# Side-chain changes in a minibinder against an archaeal acylphosphatase

The starting design was a helical minibinder of 87 residues, with no reliably predicted placement on its target, an archaeal acylphosphatase. All structures and binding changes here were computed, not measured.

Target sequence: MRSRAEVRFRGKVQGVHFRDFTRRFARRMNVAGWVRNIPDGSVEAVFEGDGEAINEVIRMLNEEHPYARVDHMDVIWSPSLDEFQRFEIR

Starting binder: LEELISLLKKRKASPNPGTRSGKNRKMATIFQMIFPIQGAREAGEELPPEALKEALELIKEALANPEDYNFDEEEQEEIRQFLKEVE

Predicted starting complex, target first:
Amino acid sequence: MRSRAEVRFRGKVQGVHFRDFTRRFARRMNVAGWVRNIPDGSVEAVFEGDGEAINEVIRMLNEEHPYARVDHMDVIWSPSLDEFQRFEIR
Amino acid sequence: LEELISLLKKRKASPNPGTRSGKNRKMATIFQMIFPIQGAREAGEELPPEALKEALELIKEALANPEDYNFDEEEQEEIRQFLKEVE
């Protein structure tokens, strides 16, 4: 099912190229959306695509990043709006 | 940089280095080695020469074996451009 996930990543997620790997993993899974750093030290992302693919991107960020440490995530799932055509760093 | 070299060697020796996750972990480590080298060049900073030499050798080996690192074509070109610049 095509889904939308709005995610806030907290932990050691800035200064470790987290946004670059988010884009790389999203592109591999054909997931669209965007990612940005938030001034409070967190990273915010919106993912749009197949729900299992979005879950795999999130798993890869938690398990396959060499230096990042995701301590907490806030995730809001919703049906896809088909808003995005590619994954961008903002 | 030396920590990333050690991490890559550990991931190449891991029980499942040929799985998709194992390949992705190696790919991520390669780019984590590239990023600080690029940053040091842009800042005019010098990296420890032996660590830099070893990192570049590992990056070249990875480019020669892209299926082992799950590199796509865009990533391979990105690595080629990086190596041309630091050569």
């Amino acid at each position: 099912m095509r889904s939308r996930a709005e995610v806030r990543f907290r932990g050691k997620v800035q200064g470790v190229h987290f946004r670059d790997f988010t884009r790389r993993f999203a592109r591999r899974m054909n997931v669209a959306g965007w990612v940005r750093n938030i001034p409070d030290g967190s990273v915010e992302a919106v993912f749009e695509g197949d729900g299992e693919a979005i879950n795999e991107v999130i798993r890869m960020l938690n398990e396959e990043h060499p230096y990042a440490r995701v301590d907490h995530m806030d995730v809001i799932w919703s049906p896809s709006l088909d808003e995005f055509q590619r994954f961008e760093i903002r | 940089l030396e920590e990333l070299i050690s991490l890559l060697k550990k991931r190449k020796a891991s029980p499942n280095p040929g799985t998709r996750s194992g390949k992705n972990r190696k790919m991520a480590t390669i780019f984590q080695m590239i990023f600080p080298i690029q940053g040091a060049r842009e800042a005019g900073e010098e990296l420890p020469p032996e660590a830099l030499k070893e990192a570049l050798e590992l990056i070249k080996e990875a480019l020669a074996n892209p299926e082992d690192y799950n590199f796509d074509e865009e990533e391979q070109e990105e690595i080629r451009q990086f190596l041309k610049e630091v050569e």

Each variant was built from and compared with the incumbent, the best design so far. Residues belong to the binder unless assigned to the target.

## Arg21 and His27

Arginine went in place of Ser21 and histidine in place of Met27, both in helix 2 and without defined partners. This variant was predicted to bind less avidly than the incumbent. Its placement stayed uncertain, so no contacts explained the loss.

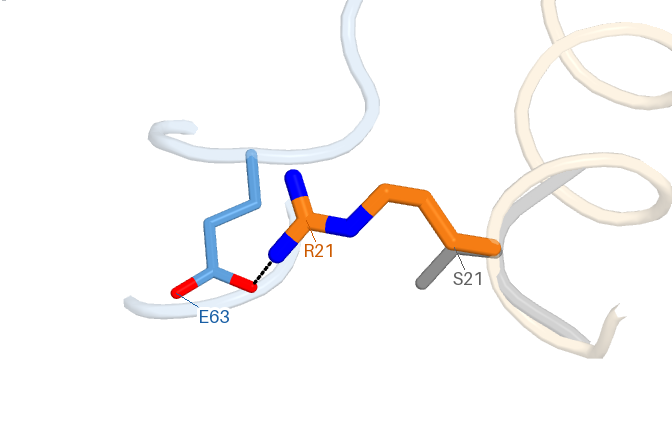
Arginine (orange) in place of Ser21 (gray) with target Glu63 (blue), the old binder overlaid on the new pose. These views use one predicted model apiece and draw its polar contacts as dashes; only those that persist from model to model count as bonds in the text.

## Val11, Pro23 and Met28

Valine went in place of Arg11 in helix 1, with proline in place of Lys23 and methionine in place of Ala28 in helix 2. None had established contacts. The predicted effect was to weaken binding, and no clear pose emerged. Proline may have disturbed helix 2, but its effect was not isolated.

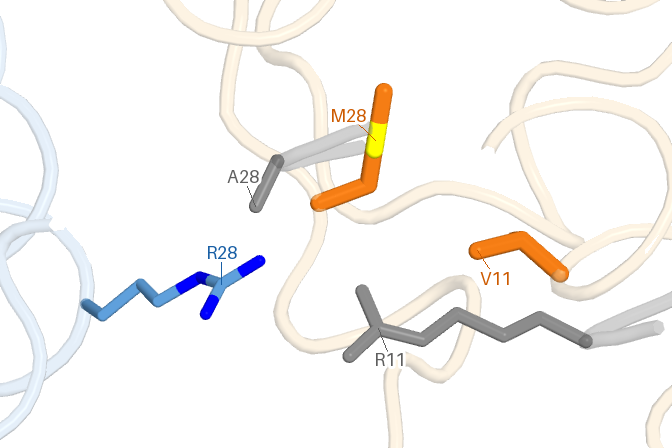
Methionine in place of Ala28 and valine in place of Arg11, overlaid on the new pose with target Arg28.

## Phe7 and Lys11

Helix 1, not yet located on the target, took phenylalanine in place of Leu7 and lysine in place of Arg11. Computed affinity stood below the incumbent's. The docking remained unresolved and offered no reason.

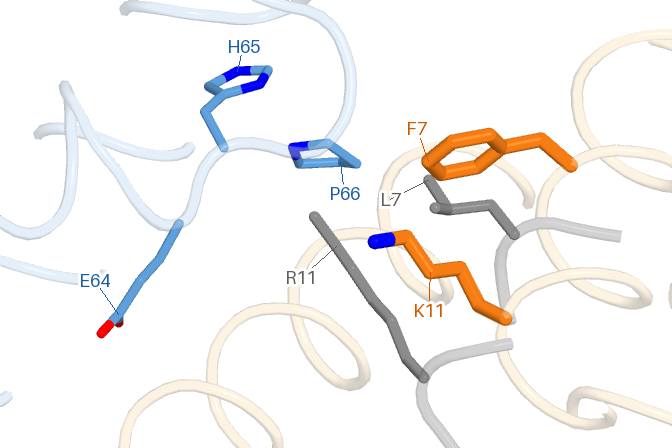
Phenylalanine in place of Leu7 and lysine in place of Arg11, with target Glu64, His65 and Pro66.

## Asp24 and Asn35

Helix 2 received aspartate in place of Asn24 and asparagine in place of Phe35, neither with known partners. Engagement was expected to be impaired. Losing an aromatic surface may have mattered, though no dependable pose supported this.

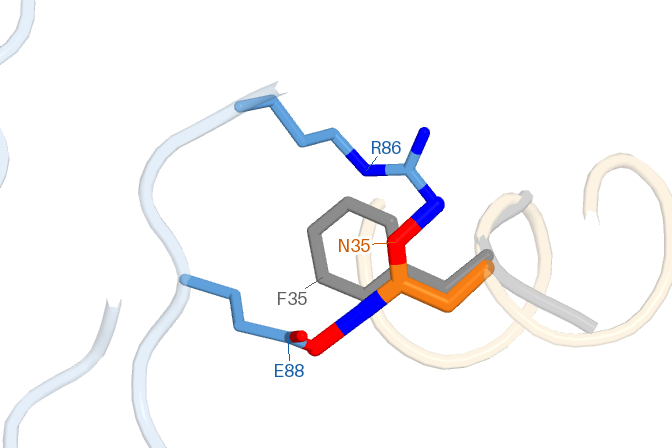
Asparagine in place of Phe35, overlaid on the new pose with target Arg86 and Glu88.

## His28, Leu32 and Gly70

Histidine in place of Ala28 and leucine in place of Gln32, in helix 2, accompanied glycine in place of Asn70, in a loop. None of the old residues had assignable contacts. Together, the changes appeared roughly binding-neutral in the prediction and were not kept.

A definite pose nevertheless emerged. His28 lay against target Phe21, Phe25 and His65 and hydrogen-bonded to the backbone of target Glu64. Leu32 met target Phe21, Pro66 and Tyr67, while the Gly70 backbone hydrogen-bonded to target Arg28. This suggested that helix 2 could cover the target's aromatic patch.

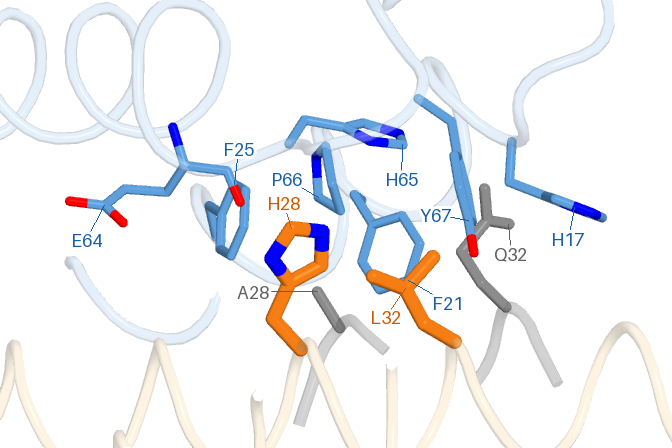
Leucine in place of Gln32 and histidine in place of Ala28, with target Phe21, Phe25, His65, Pro66 and Tyr67.

## Leu32

Leucine went in place of Gln32 alone, where the incumbent had no defined contacts. This variant was predicted to bind about as avidly as the incumbent, which stayed. No settled pose appeared, so leucine by itself seemed insufficient to anchor the helix.

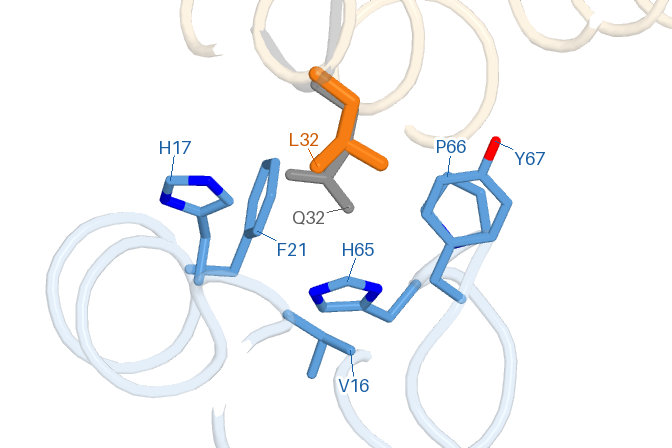
Leucine in place of Gln32, with target His17, Phe21, Pro66 and Tyr67.

## Met11 and Thr35

Methionine went in place of Arg11 and threonine in place of Phe35, both without established partners. The computed effect was weaker binding, with placement still unclear. Both variants with a small polar residue at position 35 had lost, but neither isolated that change.

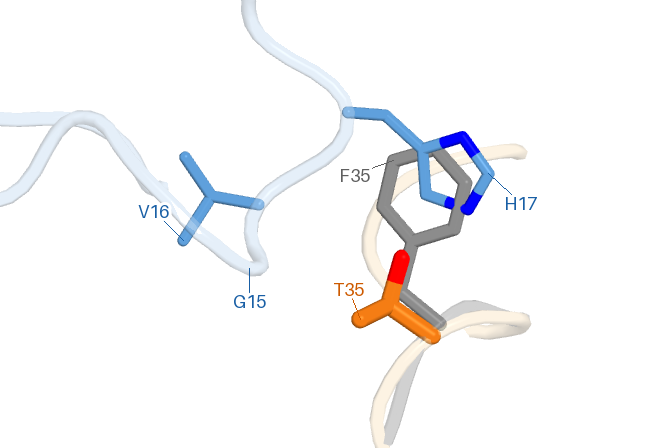
Threonine in place of Phe35, overlaid on the new pose with target Gly15, Val16 and His17.

## Lys20, Arg21 and Tyr35

The still unplaced helix 2 took lysine in place of Arg20, arginine in place of Ser21 and tyrosine in place of Phe35. Predicted affinity fell below the incumbent's. Without a trustworthy pose, the cause remained open.

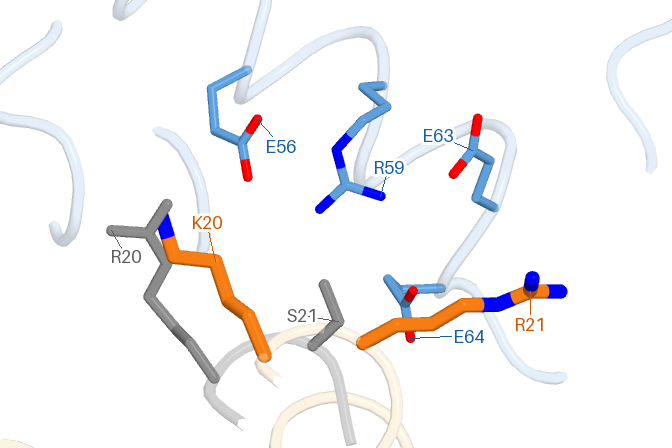
Arginine in place of Ser21 and lysine in place of Arg20, with target Glu56, Arg59, Glu63 and Glu64.

## Tyr28 and Gln75

Tyrosine went in place of Ala28 and, in helix 4, glutamine in place of Glu75. Neither old residue had defined contacts. Modelled engagement was impaired, and docking stayed ambiguous. Either the bulky ring or the lost negative charge could have contributed.

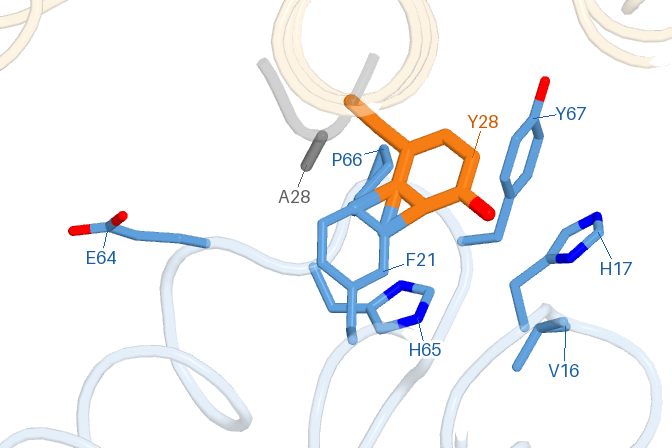
Tyrosine in place of Ala28, with target Phe21, Glu64, His65 and Pro66.

## Glu21, Tyr25 and Trp74

Glutamate in place of Ser21 and tyrosine in place of Arg25, in helix 2, came with tryptophan in place of Glu74, in helix 4, all at sites without known partners. The set appeared to disfavor predicted binding. No firm pose showed why.

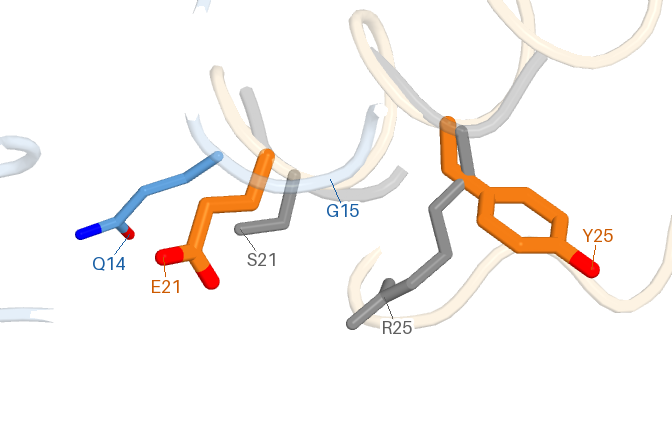
Tyrosine in place of Arg25 and glutamate in place of Ser21, overlaid on the new pose with target Gln14 and Gly15.

## Met28 and Leu32

Methionine went in place of Ala28 and leucine in place of Gln32, neither with assignable contacts. This variant was predicted to bind more avidly and replaced the starting design as incumbent.

Met28 nestled among target Phe21, Phe25, Glu64, His65 and Pro66, while Leu32 rested on target His17, Phe21 and Pro66. Since Leu32 alone had been neutral, Met28 made the difference in this background, probably because its flexible, nonpolar chain could fit between rings that alanine was too short to reach. Methionine had earlier lost alongside Val11 and Pro23, so its benefit seemed to depend on the accompanying residues.

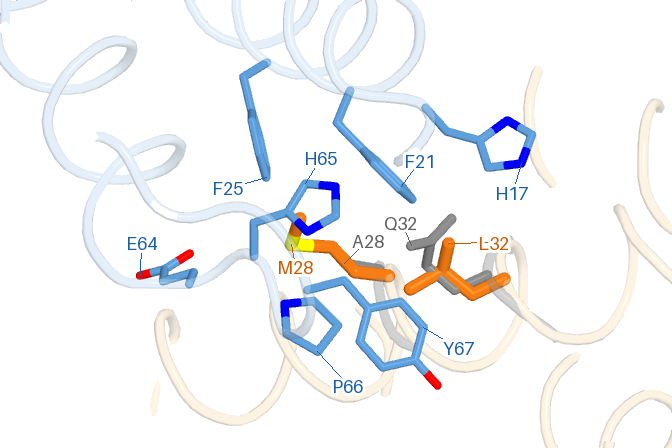
Leucine in place of Gln32 and methionine in place of Ala28, with target His17, Phe21, Phe25, His65 and Pro66.

## His27

Histidine went in place of Met27, which had leaned on target Phe25. The predicted effect was to weaken binding, and the pose became uncertain. At this stage, the interface may have depended on methionine's nonpolar contact.

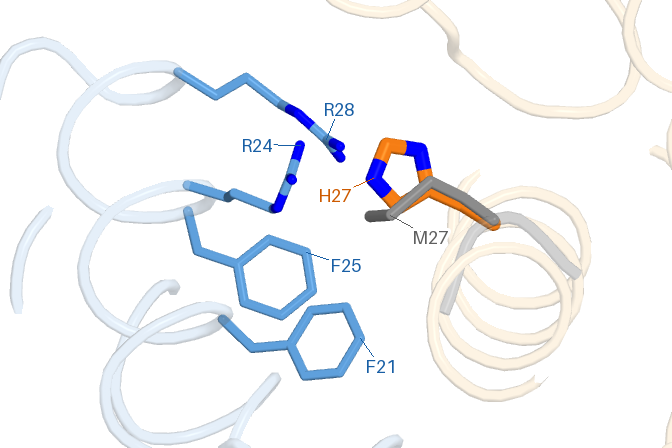
Histidine in place of Met27, with target Phe21, Arg24, Phe25 and Arg28.

## Pro4 and Leu11

Helix 1 took proline in place of Leu4, which had packed against target Tyr67, and leucine in place of Arg11, which had grazed target Glu64 and Pro66. Computed affinity stood above the incumbent's, and both changes were kept.

Pro4 only brushed target Tyr67, and Leu11 made no persistent contact. The contacts did not explain the gain, and neither change could be credited alone.

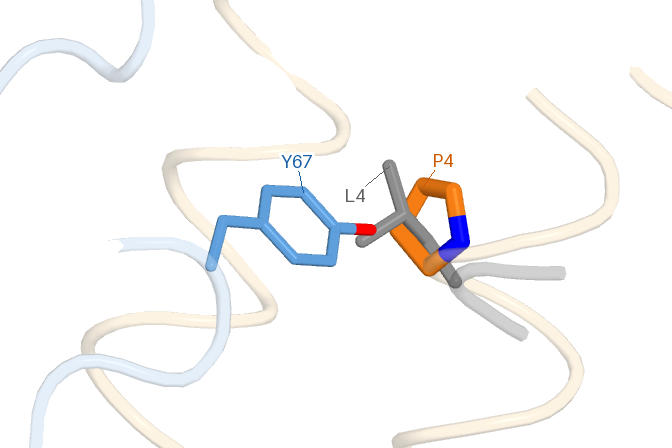
Proline in place of Leu4, with target Tyr67.

## Gly3, Leu70 and Gln72

Glycine went in place of Glu3, which had skimmed target Tyr67 from helix 1. In the loop, leucine went in place of Asn70, whose backbone had hydrogen-bonded to target Arg28, and glutamine in place of Asp72, which had lacked a steady partner. Engagement was expected to be enhanced, and all three were carried forward.

Gly3 and Leu70 preserved the earlier contacts, while Gln72 now lay against target Arg28. That packing may have helped, but no variant isolated it.

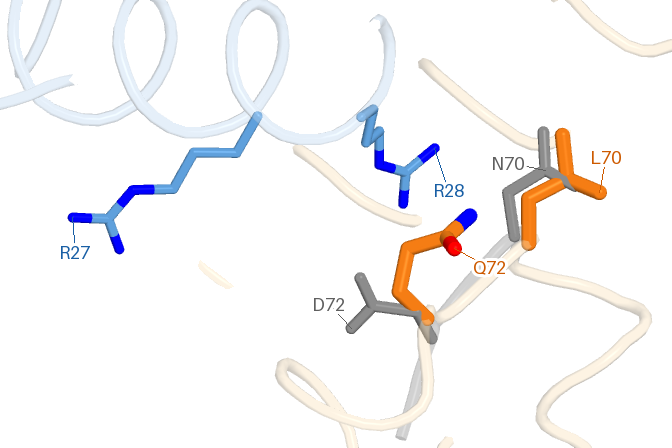
Leucine in place of Asn70 and glutamine in place of Asp72, with target Arg27 and Arg28.

## His27

Histidine went in place of Met27, which in this incumbent had rested on target Arg24 and Phe25. Taken on its own, the change appeared to favor predicted binding, and it was kept.

His27 made only glancing contact with target Arg24, Phe25 and Arg28, while Asn24 gained packing against target Phe25. Target Arg28 lost its hydrogen bond to the Leu70 backbone and its salt bridge to Glu75, and came close to the like-charged Arg20. Glu75 also stopped packing against target Arg24. These shifts did not readily explain the gain. The same change had lost earlier, so its value evidently depended on the intervening changes.

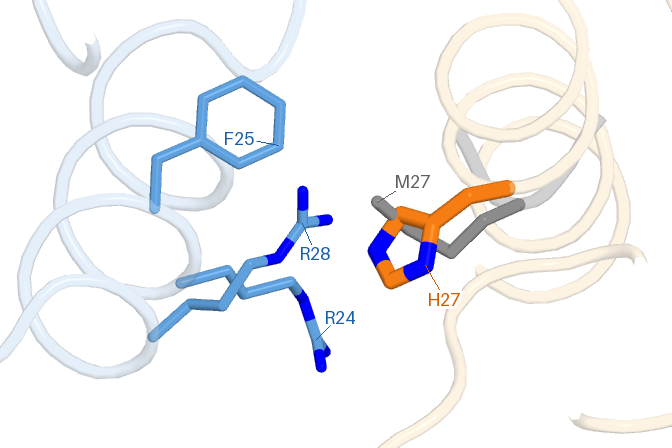
Histidine in place of Met27, with target Arg24, Phe25 and Arg28.

## Phe27

Phenylalanine went in place of His27, which had lightly touched target Arg24, Phe25 and Arg28. This variant was predicted to bind less avidly than the incumbent.

Phe27 packed against all three and target Phe21. Target Arg28 regained its bonds to Leu70 and Glu75 and no longer lay near Arg20, but Glu75 lost its salt bridge to target Arg24. The larger ring may have disturbed that pairing, and added contacts alone were a poor guide.

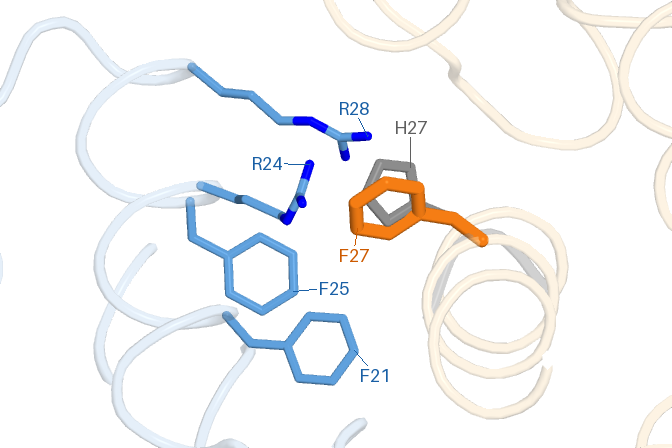
Phenylalanine in place of His27, with target Phe21, Arg24, Phe25 and Arg28.

## The resulting design and what the target favored

The best design carried Gly3, Pro4, Leu11, His27, Met28, Leu32, Leu70 and Gln72. Its predicted binding was far better than the starting design's, with a confidently modelled interface.

Final binder: LEGPISLLKKLKASPNPGTRSGKNRKHMTIFLMIFPIQGAREAGEELPPEALKEALELIKEALANPEDYLFQEEEQEEIRQFLKEVE

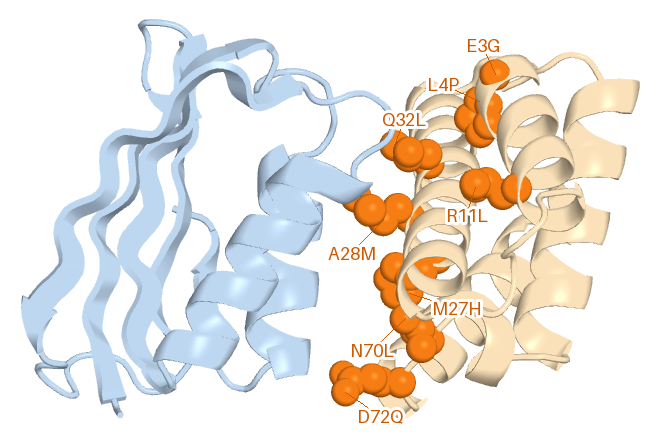
The final complex, with the target pale blue, the binder pale orange and changed side chains as orange spheres.

The predictions favored a nonpolar face on helix 2 over the target's Phe21, Phe25, His65, Pro66 and Tyr67, centred on flexible Met28 paired with aliphatic Leu32. Aromatic residues extended it, with Phe31 on target Phe21 and Arg24, and Phe35 on target His17, Asp20 and Phe21. From helix 1, Leu7 met target Pro66.

The favored rim was polar, although its residues were not tested singly. Ser21 and Asn24 hydrogen-bonded to target Glu64, Asn24 also to target Arg28, and Arg25 to the backbone of target Glu63. Salt bridges joined Arg20 to target Glu56, and Glu75 and Glu78 to target Arg24, while Gln72 lay against target Arg28.

The predictions argued against phenylalanine at position 27, and favored histidine there only after helix 1 and the loop had changed. More tentatively, because these changes came in groups, they discouraged replacing Ser21 or Phe35, putting proline at position 23, or combining Tyr28 with the loss of Glu75.